# Reading a Nanobody Interface on a DUF2188 Domain

The target is a DUF2188 domain-containing protein from Microbacterium; the sequence used here may be only one domain of it. DUF stands for "domain of unknown function". The binder is a nanobody, a single antibody domain that makes most of its contacts through three loops, CDR1, CDR2 and CDR3.

Target sequence: MNITWKQADHDVYVATRDGEYAGFVAVDGASHVLHDRHSRRLGSYPSLSAARSALESFGAPASASAHRPRRSARSRRRPSTARSR

Starting binder sequence: QVQLQESGGGSVQAGGSLRLSCVASGSSFTRTLLDWYRQAPGKQRELVAGIFPDGFAFYGDFVKGRFTISRDNAKNTVYLQMDSLKPEDTAVYYCAALVRQRGGDFEYYWGHGTQVTVSS

Backbone model:
């Protein structure tokens, strides 16, 4: 994982993955709110480190598929925690 | 409270260029994340580009270097230079301002949109 972080404002940190924009974290006190690359709120975390780790987890591709999750007899027990295509 | 006014849309042949502008009124422009989104008929609205207060810019995957976002804080204006336009770029383009809220969340303020039509 090649996630790079840059401070874009005194309370905003921007992430890029492999040179592609991946999202940002906005900080307000102890609240570290992670947003994805579409500026959608993903969650609030107690530290920048926790928010960064969460982004890495959300960024891990399930089966490397781009989209289209499907229901099957086994799909709810897949070992991957990342979103499937 | 932020109000946004887009301009610069229109019709152009494939391979052509357009420059969209969005003038923001209200407070806190210099602390505001400014985005361009687009929506084609029958499709969901998708991010085109955004620019942070410090000038860090980012782009949707489909842009592939063809568009450039910029901002002029003295004029409260964000721009989208669109080059090498394709028929697939036909959409209504919206300016958005993401205004900081308590707790690290953002509230979206949207312009009315400007139509871009690219003919083959």
């Amino acid at each position: 994982m090649n996630i790079t972080w840059k401070q874009a404002d005194h309370d905003v940190y921007v992430a890029t993955r492999d040179g592609e924009y991946a999202g940002f974290v906005a900080v307000d006190g102890a609240s570290h709110v992670l947003h994805d690359r579409h500026s959608r709120r993903l969650g609030s975390y107690p530290s920048l480190s926790a928010a960064r780790s969460a982004l890495e987890s959300f960024g891990a591709p399930a089966s490397a598929s781009a989209h289209r999750p499907r229901r099957s007899a086994r799909s709810r027990r897949r070992p991957s925690t990342a979103r499937s295509r | 409270q932020v109000q946004l006014q887009e301009s610069g849309g229109g019709s152009v042949q494939a391979g052509g260029s357009l420059r969209l502008s969005c003038v923001a009124s209200g407070s806190s422009f210099t602390r505001t994340l400014l985005d361009w989104y687009r929506q084609a008929p029958g499709k969901q609205r998708e991010l085109v580009a955004g620019i942070f207060p410090d000038g860090f810019a980012f782009y949707g995957d489909f842009v592939k270097g063809r568009f450039t976002i910029s901002r002029d804080n003295a004029k409260n204006t964000v721009y989208l230079q669109m080059d090498s336009l394709k028929p697939e770029d036909t959409a209504v383009y919206y300016c958005a301002a993401l205004v900081r809220q308590r707790g690290g969340d953002f509230e979206y303020y949207w312009g009315h949109g400007t139509q871009v039509t690219v003919s083959s």

Residues in both chains are numbered sequentially along the sequences shown, not by an antibody scheme.

What does the binder face? Mostly strands. Target Val12, Val14, Tyr21, Phe24 and Ala26 offer a greasy, partly aromatic surface. Charge surrounds it: Lys6, Arg37 and Arg41 are positive, while Asp9, Asp11 and Asp28 are negative. His10, His38 and Ser39 add polar loop surface.

Everything that follows, structures and outcomes alike, comes from computation; no experiment has yet checked any of it.

## The Phe24 patch and its polar edges

What happens if two contacts change together, Leu33→Tyr in CDR1 plus Arg100→Lys in CDR3? In the starting design, our first baseline, binder Leu33 rests against target Phe24. Binder Arg100 forms a salt bridge with target Asp11, and its side chain hydrogen-bonds to the backbone of target Val27. The pair ranks lower, so the baseline stays. The model finds no dependable placement for this variant, so its new contacts cannot be read. One possibility is that the bulkier tyrosine fits poorly against Phe24, but the two mutations are not separated.

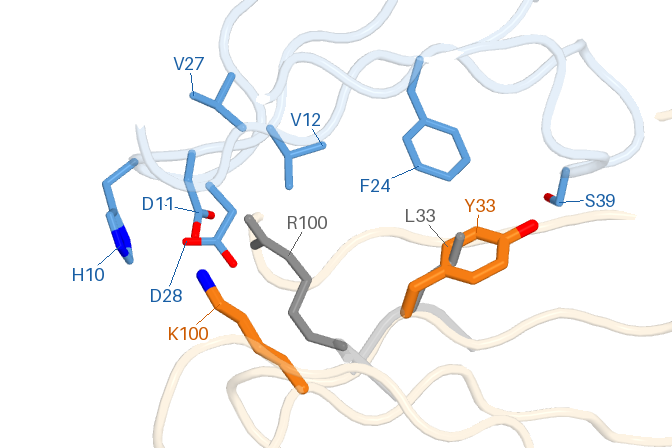
Leu33→Tyr plus Arg100→Lys, with the variant laid onto the earlier design's pose: old side chains gray, new ones orange, and target residues, including Asp11, Phe24 and Val27, blue. Dashes in these pictures mark polar contacts in a single prediction; the text counts only contacts that most of the models share.

Can one greasy side chain stand in for another? Consider Phe52→Leu in CDR2. Binder Phe52 lies across target Ala8, Val12, Val14 and Phe24. Predicted affinity falls, and the baseline is unchanged. Again the modelled placement is too uncertain to show what Leu52 touches. Leucine is still hydrophobic, but it is smaller and has no aromatic ring, so it probably covers this patch less well.

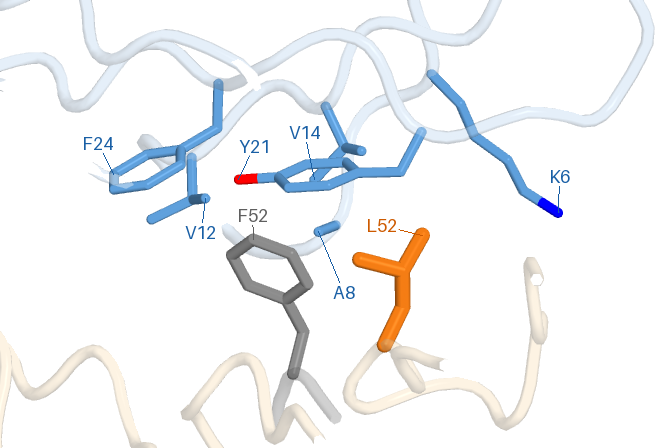
Close-up of Phe52→Leu, with target Lys6, Ala8, Val12, Val14, Tyr21 and Phe24 drawn.

How much does a single hydrogen bond from a large side chain matter? The mutation is Tyr108→Thr in CDR3, where the tyrosine side chain bonds to the backbone of target Ser39. This variant ranks higher and becomes the new baseline. Thr108 itself makes no lasting contact with the target. Elsewhere, binder Arg31 now lies against target Asp9, and binder Asp35 hydrogen-bonds to target Ser39. Those gains may repay the lost bond, though the contacts do not prove it.

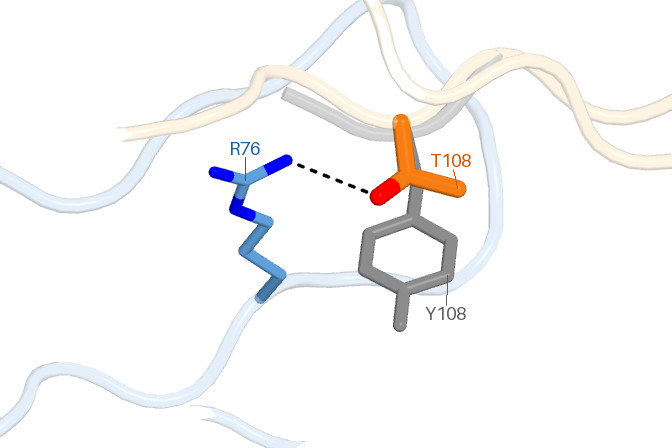
Close-up of Tyr108→Thr, with the old binder laid onto the new pose and target Arg76 drawn.

## Where CDR2 and CDR3 share the strands

Now take one mutation in each loop, Phe56→Tyr plus Gly104→Arg. Does the surface accept both? Binder Phe56 sits on target Val14 and Tyr21, while Gly104 only grazes Ala26, Asp28, Val33 and His35. There is a predicted loss, and the baseline holds. Tyr56 reaches target Lys6 and keeps Val14, but Arg104 finds no stable partner. The whole pose shifts: Gly103 loses its backbone hydrogen bonds to target Asp28 and Ser31, and Phe106 leaves Phe24, while Arg100 gains a salt bridge with Asp28. A bulky arginine in place of glycine may disturb this close contact, but the pair cannot assign blame.

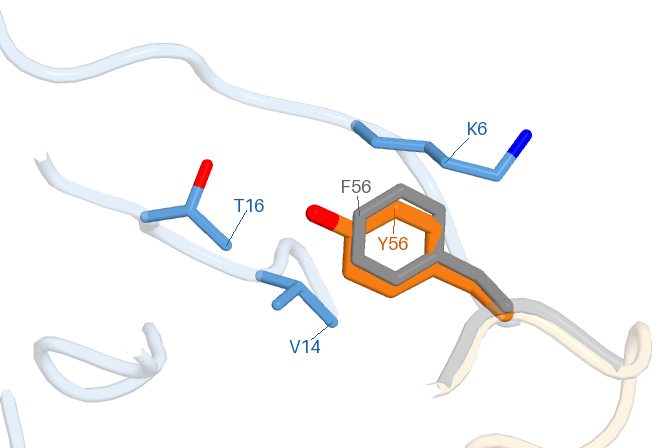
Close-up of Phe56→Tyr, with the old binder laid onto the new pose and target Lys6, Val14 and Thr16 drawn.

What if three neighbours in CDR3 change at once: Gly104→Arg plus Asp105→Pro plus Phe106→Gln? Besides the lightly touching glycine, the baseline has Asp105 in a salt bridge with target Arg41 and Phe106 against Phe24, Ala26 and His35. The triple variant ranks lower and is not carried forward. Neither Arg104 nor Pro105 holds a steady contact; Gln106 touches target Val33 and hydrogen-bonds to His35. Binder Leu98 moves onto Phe24, and Arg100 pairs with Asp9. Proline cannot replace the lost negative charge opposite Arg41, which may be part of the cost.

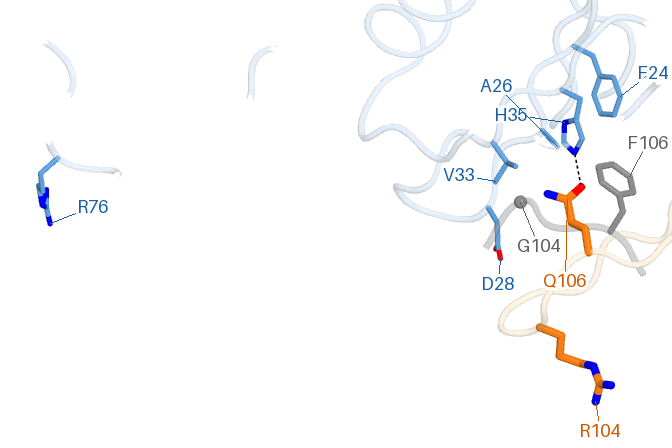
Close-up of Gly104→Arg and Phe106→Gln, with target Phe24, Ala26, Asp28, Val33, His35 and Arg76 drawn.

Could polar reach make up for lost aromatic surface? Here the mutations are Phe58→Arg plus Gly104→Lys plus Phe106→Pro. Binder Phe58, in CDR2, stacks against target Tyr21; Gly104 and Phe106 have the contacts just described. Predicted affinity drops, leaving the baseline in place. Arg58 does gain hydrogen bonds to Tyr21 and Ser39, yet Lys104 merely brushes Asp28, and Pro106 rests on Asp28 instead of the greasy patch. The pose moves too. Losing the ring at 106 is a plausible cost, but three mutations are mixed here.

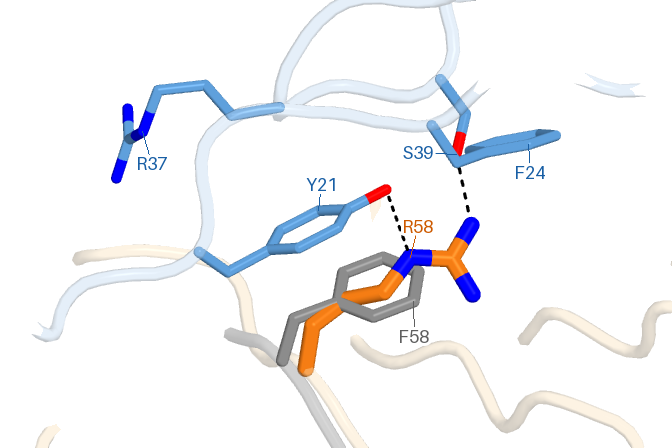
Close-up of Phe58→Arg, with target Tyr21, Phe24, Arg37 and Ser39 drawn.

## The hydrophobic centre and the acidic corner

Return to the middle of CDR2: what does a very small, polar side chain do there? The trial is Phe52→Ser plus Leu98→Ile. Phe52 now covers target Ala8, Val12, Val14, Tyr21 and Phe24, while Leu98, in CDR3, barely meets Ser39. This variant ranks far lower, and the baseline remains. No trustworthy pose emerges, so the new contacts stay unknown. Serine offers little greasy surface to replace phenylalanine, a likely contributor, though Leu98→Ile came along with it.

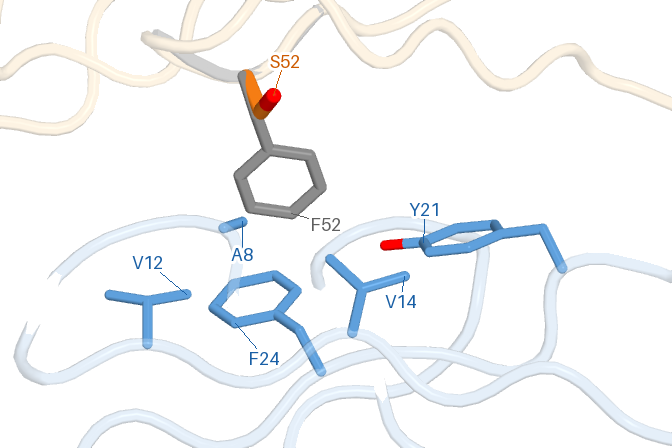
Close-up of Phe52→Ser, with the variant laid onto the earlier design's pose and target Ala8, Val12, Val14, Tyr21 and Phe24 drawn.

Are conservative swaps safe? Try Phe58→Tyr plus Arg100→Lys: one aromatic for another, one positive charge for another. Phe58 sits on target Tyr21; Arg100 pairs with Asp11 and bonds to the backbone of Val27. The pair ranks lower, and the baseline does not move. Yet Tyr58 still packs against Tyr21, and Lys100 keeps both of the arginine's polar contacts. The changed residues do not explain the loss. Elsewhere, Arg31 gives up its contacts with target Asp9 and Asp11, and binder Asp61 comes near target Glu20, a like charge; either may contribute.

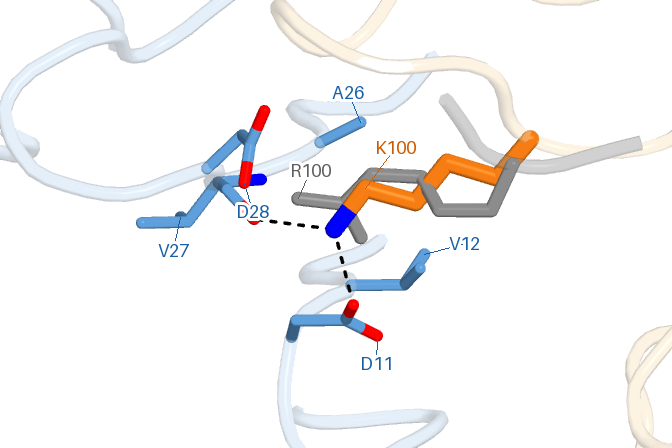
Close-up of Arg100→Lys, with target Asp11, Val12, Ala26, Val27 and Asp28 drawn.

What about Thr32→Ile in CDR1 plus Phe58→His in CDR2 plus Gln101→Val in CDR3? Only Phe58 has a steady target contact, with Tyr21. Predicted affinity rises, and all three mutations enter the baseline. His58 still packs on Tyr21, while Ile32 and Val101 touch nothing lasting. Binder Pro53 now meets target Asp9. Histidine is also aromatic, which fits the preserved contact, but the contacts do not show which mutation brings the gain.

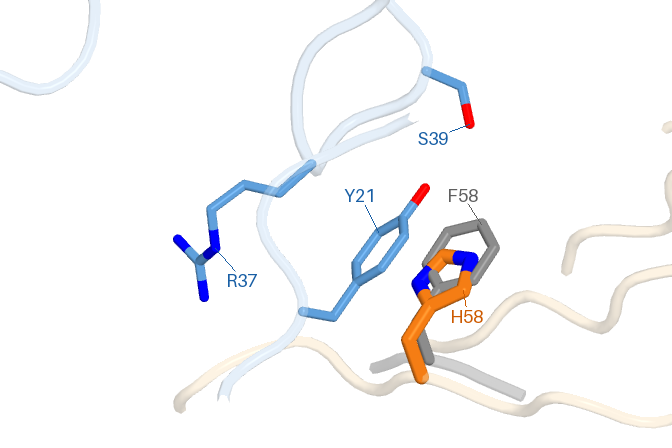
Close-up of Phe58→His, with target Tyr21, Arg37 and Ser39 drawn.

Must the charged contacts at the edges survive? Test Arg31→Ile plus Phe56→Tyr plus Asp105→Pro. Arg31 forms salt bridges with target Asp9 and Asp11, Asp105 with Arg41, and Phe56 packs on Val14, Thr16 and Tyr21. Predicted affinity is essentially level, so the baseline is kept. Ile31 and Pro105 lose the salt bridges, while Tyr56 holds Val14 and Tyr21 and adds Lys6. The pose shifts, bringing Ile32 onto Val12 and Leu98 onto Phe24. New greasy contacts may offset the missing charge pairs.

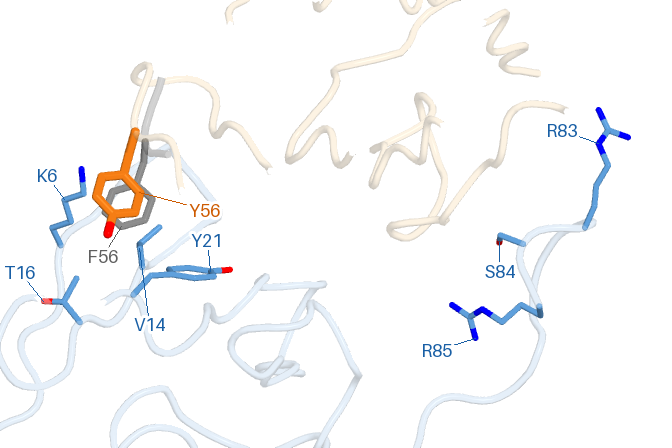
Close-up of Phe56→Tyr, with target Lys6, Val14, Thr16, Tyr21, Arg83, Ser84 and Arg85 drawn.

## The CDR3 tip, with a return to CDR2

Suppose Arg100 changes alone, to an uncharged side chain: Arg100→Ile. Out go the salt bridge with target Asp11 and the bond to the Val27 backbone. Does the ranking follow? It stays about the same, and the baseline is retained. Ile100 keeps the contact with Ala26, and binder Phe106 picks up Ser39 while leaving Ala26. The greasy side chain suits Ala26, which may balance the lost polar contacts.

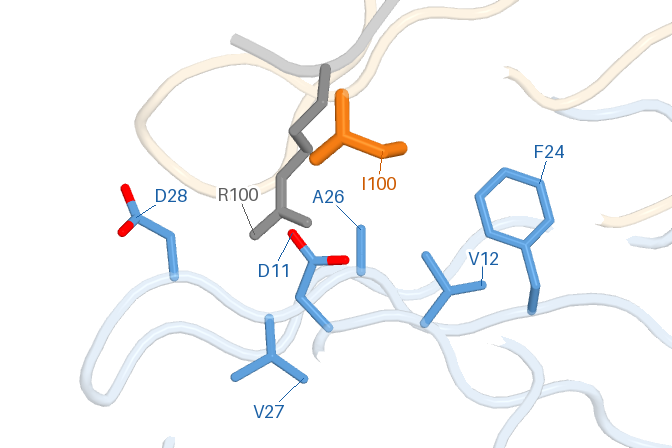
Close-up of Arg100→Ile, with target Asp11, Val12, Phe24, Ala26, Val27 and Asp28 drawn.

How does Arg31→Ile plus Gly104→Arg plus Phe106→Gln fare? The baseline has Arg31 bridged to target Asp9 and Asp11, Gly104 skimming the strands, and Phe106 on Phe24, Ala26 and His35. There is no clear predicted change, so nothing is carried forward. The side chain of Gln106 bonds to the Val27 backbone and rests on Asp28; Arg104 scarcely meets Asp28. In a shifted pose, Asp105 loses Arg41, while Ile32 reaches Val12 and Leu98 reaches Phe24. As in the earlier shifted pose with Ile31, fresh hydrophobic contacts may compensate.

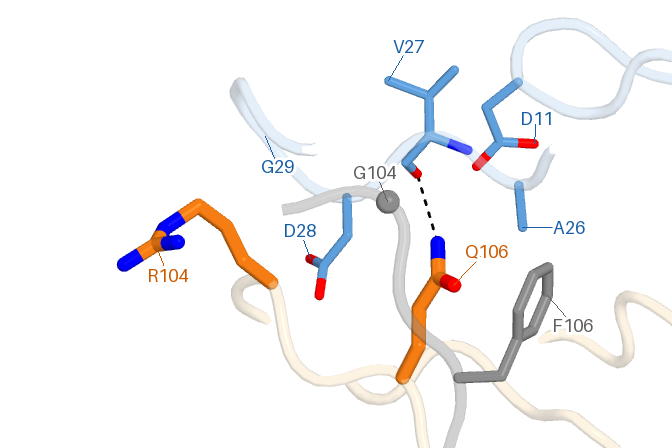
Close-up of Gly104→Arg and Phe106→Gln, with the old binder laid onto the new pose and target Asp11, Ala26, Val27, Asp28 and Gly29 drawn.

Does leucine at 52 fare differently in this newer baseline, with a neighbour altered too? The mutations are Phe52→Leu plus Pro53→Thr. Phe52 spans Ala8, Val12, Val14, Tyr21 and Phe24 of the target, and Pro53 touches Asp9. The result is a large predicted loss, and the baseline stands. The model cannot place the variant reliably. Reduced hydrophobic cover at 52 is consistent with the earlier single mutation, but the share owed to Thr53 is unknown.

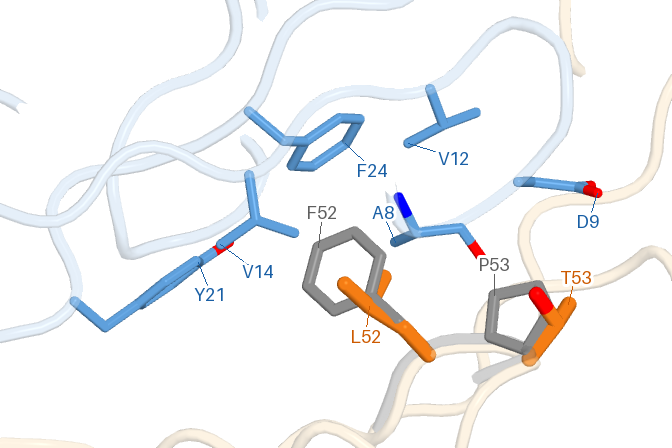
Close-up of Phe52→Leu and Pro53→Thr, with the variant laid onto the earlier design's pose and target Ala8, Asp9, Val12, Val14, Tyr21 and Phe24 drawn.

What does Gly104→Arg do by itself? The glycine barely meets target Ala26, Asp28, Val33 and His35. Alone, the mutation ranks lower, and the baseline is unaltered. Arg104 gains no steady contact; Gly103 loses its backbone bond to Asp28, and Phe106 loses His35. The likely problem is size: a long side chain where the binder has almost none.

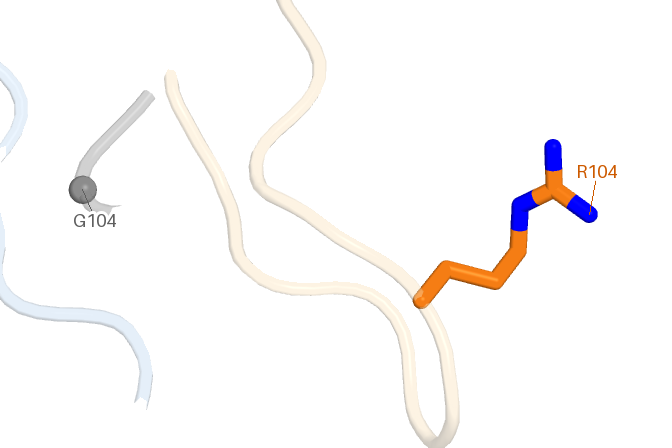
Close-up of Gly104→Arg, with the old binder laid onto the new pose; no target residue is close enough to be drawn.

Can asparagine serve at two CDR3 positions, Arg100→Asn plus Gly103→Asn? Arg100 reaches target Asp11, Ala26 and Val27, and the backbone of Gly103 bonds to Asp28 and Ser31. Predicted affinity falls, so the baseline persists. Asn100 settles on Asp28, Asn103 has no steady contact, and Phe106 leaves both Phe24 and His35. Since Arg100→Ile alone is nearly neutral, the added side chain at 103 is a reasonable suspect, though not an isolated one.

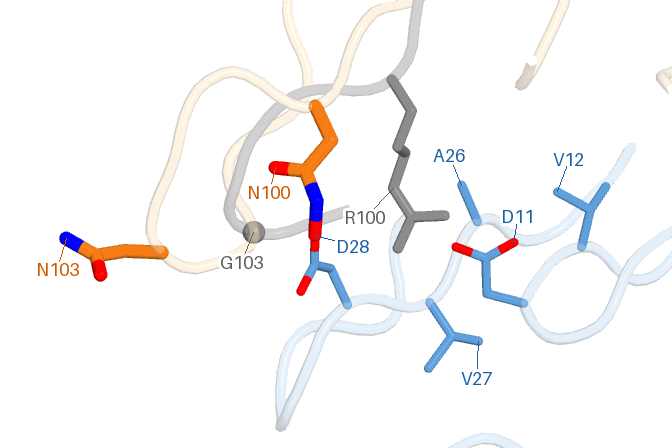
Close-up of Arg100→Asn and Gly103→Asn, with target Asp11, Val12, Ala26, Val27 and Asp28 drawn.

And if Phe106 shrinks, in Ala57→Ser plus Phe106→Ser? Ala57, in CDR2, has no steady target contact; Phe106 covers target Phe24, Ala26 and His35. The variant ranks lower, and the baseline continues. Ser57 still touches nothing lasting, while Ser106 only skims His35. Leu98 moves onto Phe24, apparently without making up the difference. Loss of the aromatic surface at 106 is the likelier cause, although the mutations were not tested apart.

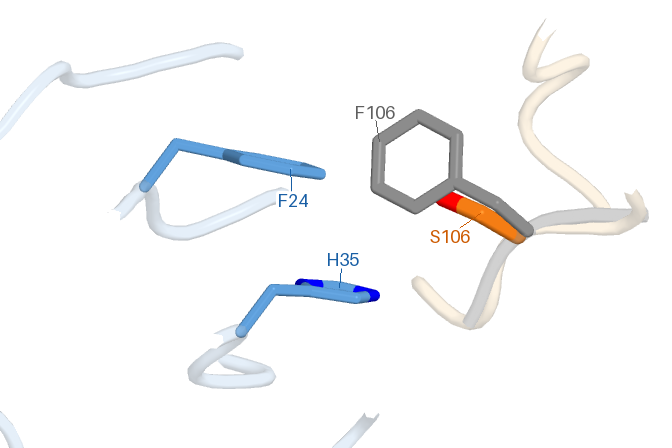
Close-up of Phe106→Ser, with the old binder laid onto the new pose and target Phe24 and His35 drawn.

## The Ser39 and Arg41 rim

What follows from two modest changes, Asp35→Asn in CDR1 plus Phe56→Tyr in CDR2? Asp35 hydrogen-bonds to target Ser39, and Phe56 packs on Val14, Thr16 and Tyr21. The pair brings a predicted gain and becomes the baseline. Asn35 keeps the Ser39 bond; Tyr56 keeps Val14 and Tyr21, trading Thr16 for Lys6. Tyrosine retains a ring and adds a polar group, which may suit this mixed surface, but the gain belongs to the pair.

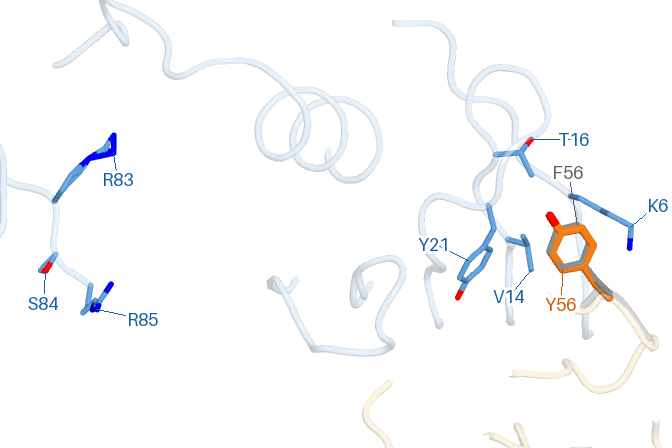
Close-up of Phe56→Tyr, with target Lys6, Val14, Thr16, Tyr21, Arg83, Ser84 and Arg85 drawn.

Finally, is the charge at 105 useful when tested alone, by Asp105→Thr? The aspartate forms a salt bridge with target Arg41. Predicted affinity falls, and the baseline stays. Thr105 only lightly touches Val33 and Arg41. Threonine is polar but uncharged, so it cannot restore the salt bridge, the simplest explanation for the loss.

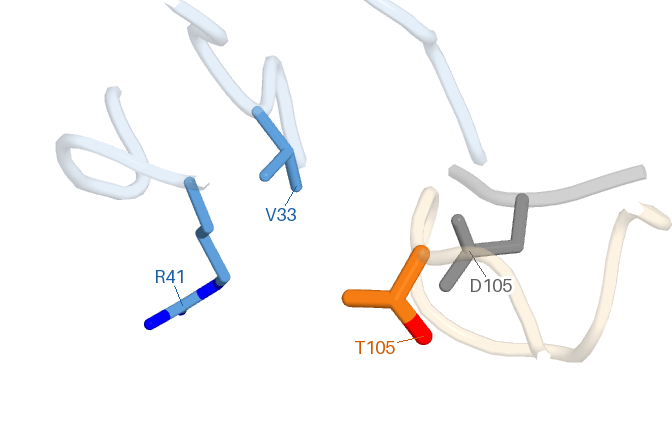
Close-up of Asp105→Thr, with target Val33 and Arg41 drawn.

The overall best is therefore the variant carrying Thr32→Ile, Asp35→Asn, Phe56→Tyr, Phe58→His, Gln101→Val and Tyr108→Thr. It ranks far higher than the starting design in the predictions.

Final binder sequence: QVQLQESGGGSVQAGGSLRLSCVASGSSFTRILLNWYRQAPGKQRELVAGIFPDGYAHYGDFVKGRFTISRDNAKNTVYLQMDSLKPEDTAVYYCAALVRVRGGDFETYWGHGTQVTVSS

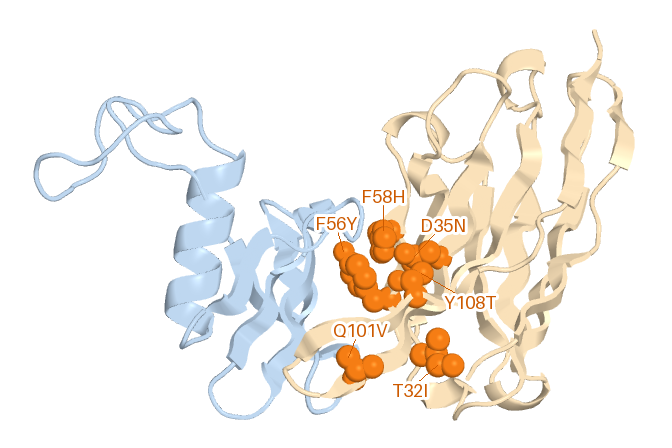
The whole final complex, with the target pale blue, the binder pale orange, and the side chains that differ from the start shown as orange spheres.

## What this target wants from a binder

The predictions favor a broad aromatic side chain at binder position 52, over target Val12, Val14, Tyr21 and Phe24. Leucine alone ranks lower there, and both paired replacements rank far lower. Position 106 also appears to favor phenylalanine, against Phe24, Ala26 and His35: no replacement improves the ranking, though each came with other mutations and one such group is level.

At 56 and 58, aromatic side chains that meet Tyr21 look suitable. Tyr56 and His58 appear in the final design, but each arrived in a group, and Tyr56 also appears in a lower-ranked pair and a level triple.

Around the rim, the predictions favor a negative charge at 105 facing Arg41, although one group without it ranks level. Asp54 with Lys6 and Asp61 with Arg37 follow the same logic of opposite charges, but neither was varied. A small polar residue at 35 can hold Ser39.

Position 104 favors glycine: arginine alone ranks lower. Gly103 is best kept as well, with less certainty, because its only replacement was paired.

Some contacts look more negotiable. Isoleucine at 100 ranks level despite losing a salt bridge, as do both groups with isoleucine at 31, and threonine at 108 ranks higher than tyrosine. What the predictions advise against is shrinking the aromatic centre, crowding the glycines, or judging a mutation only by the contacts it gains.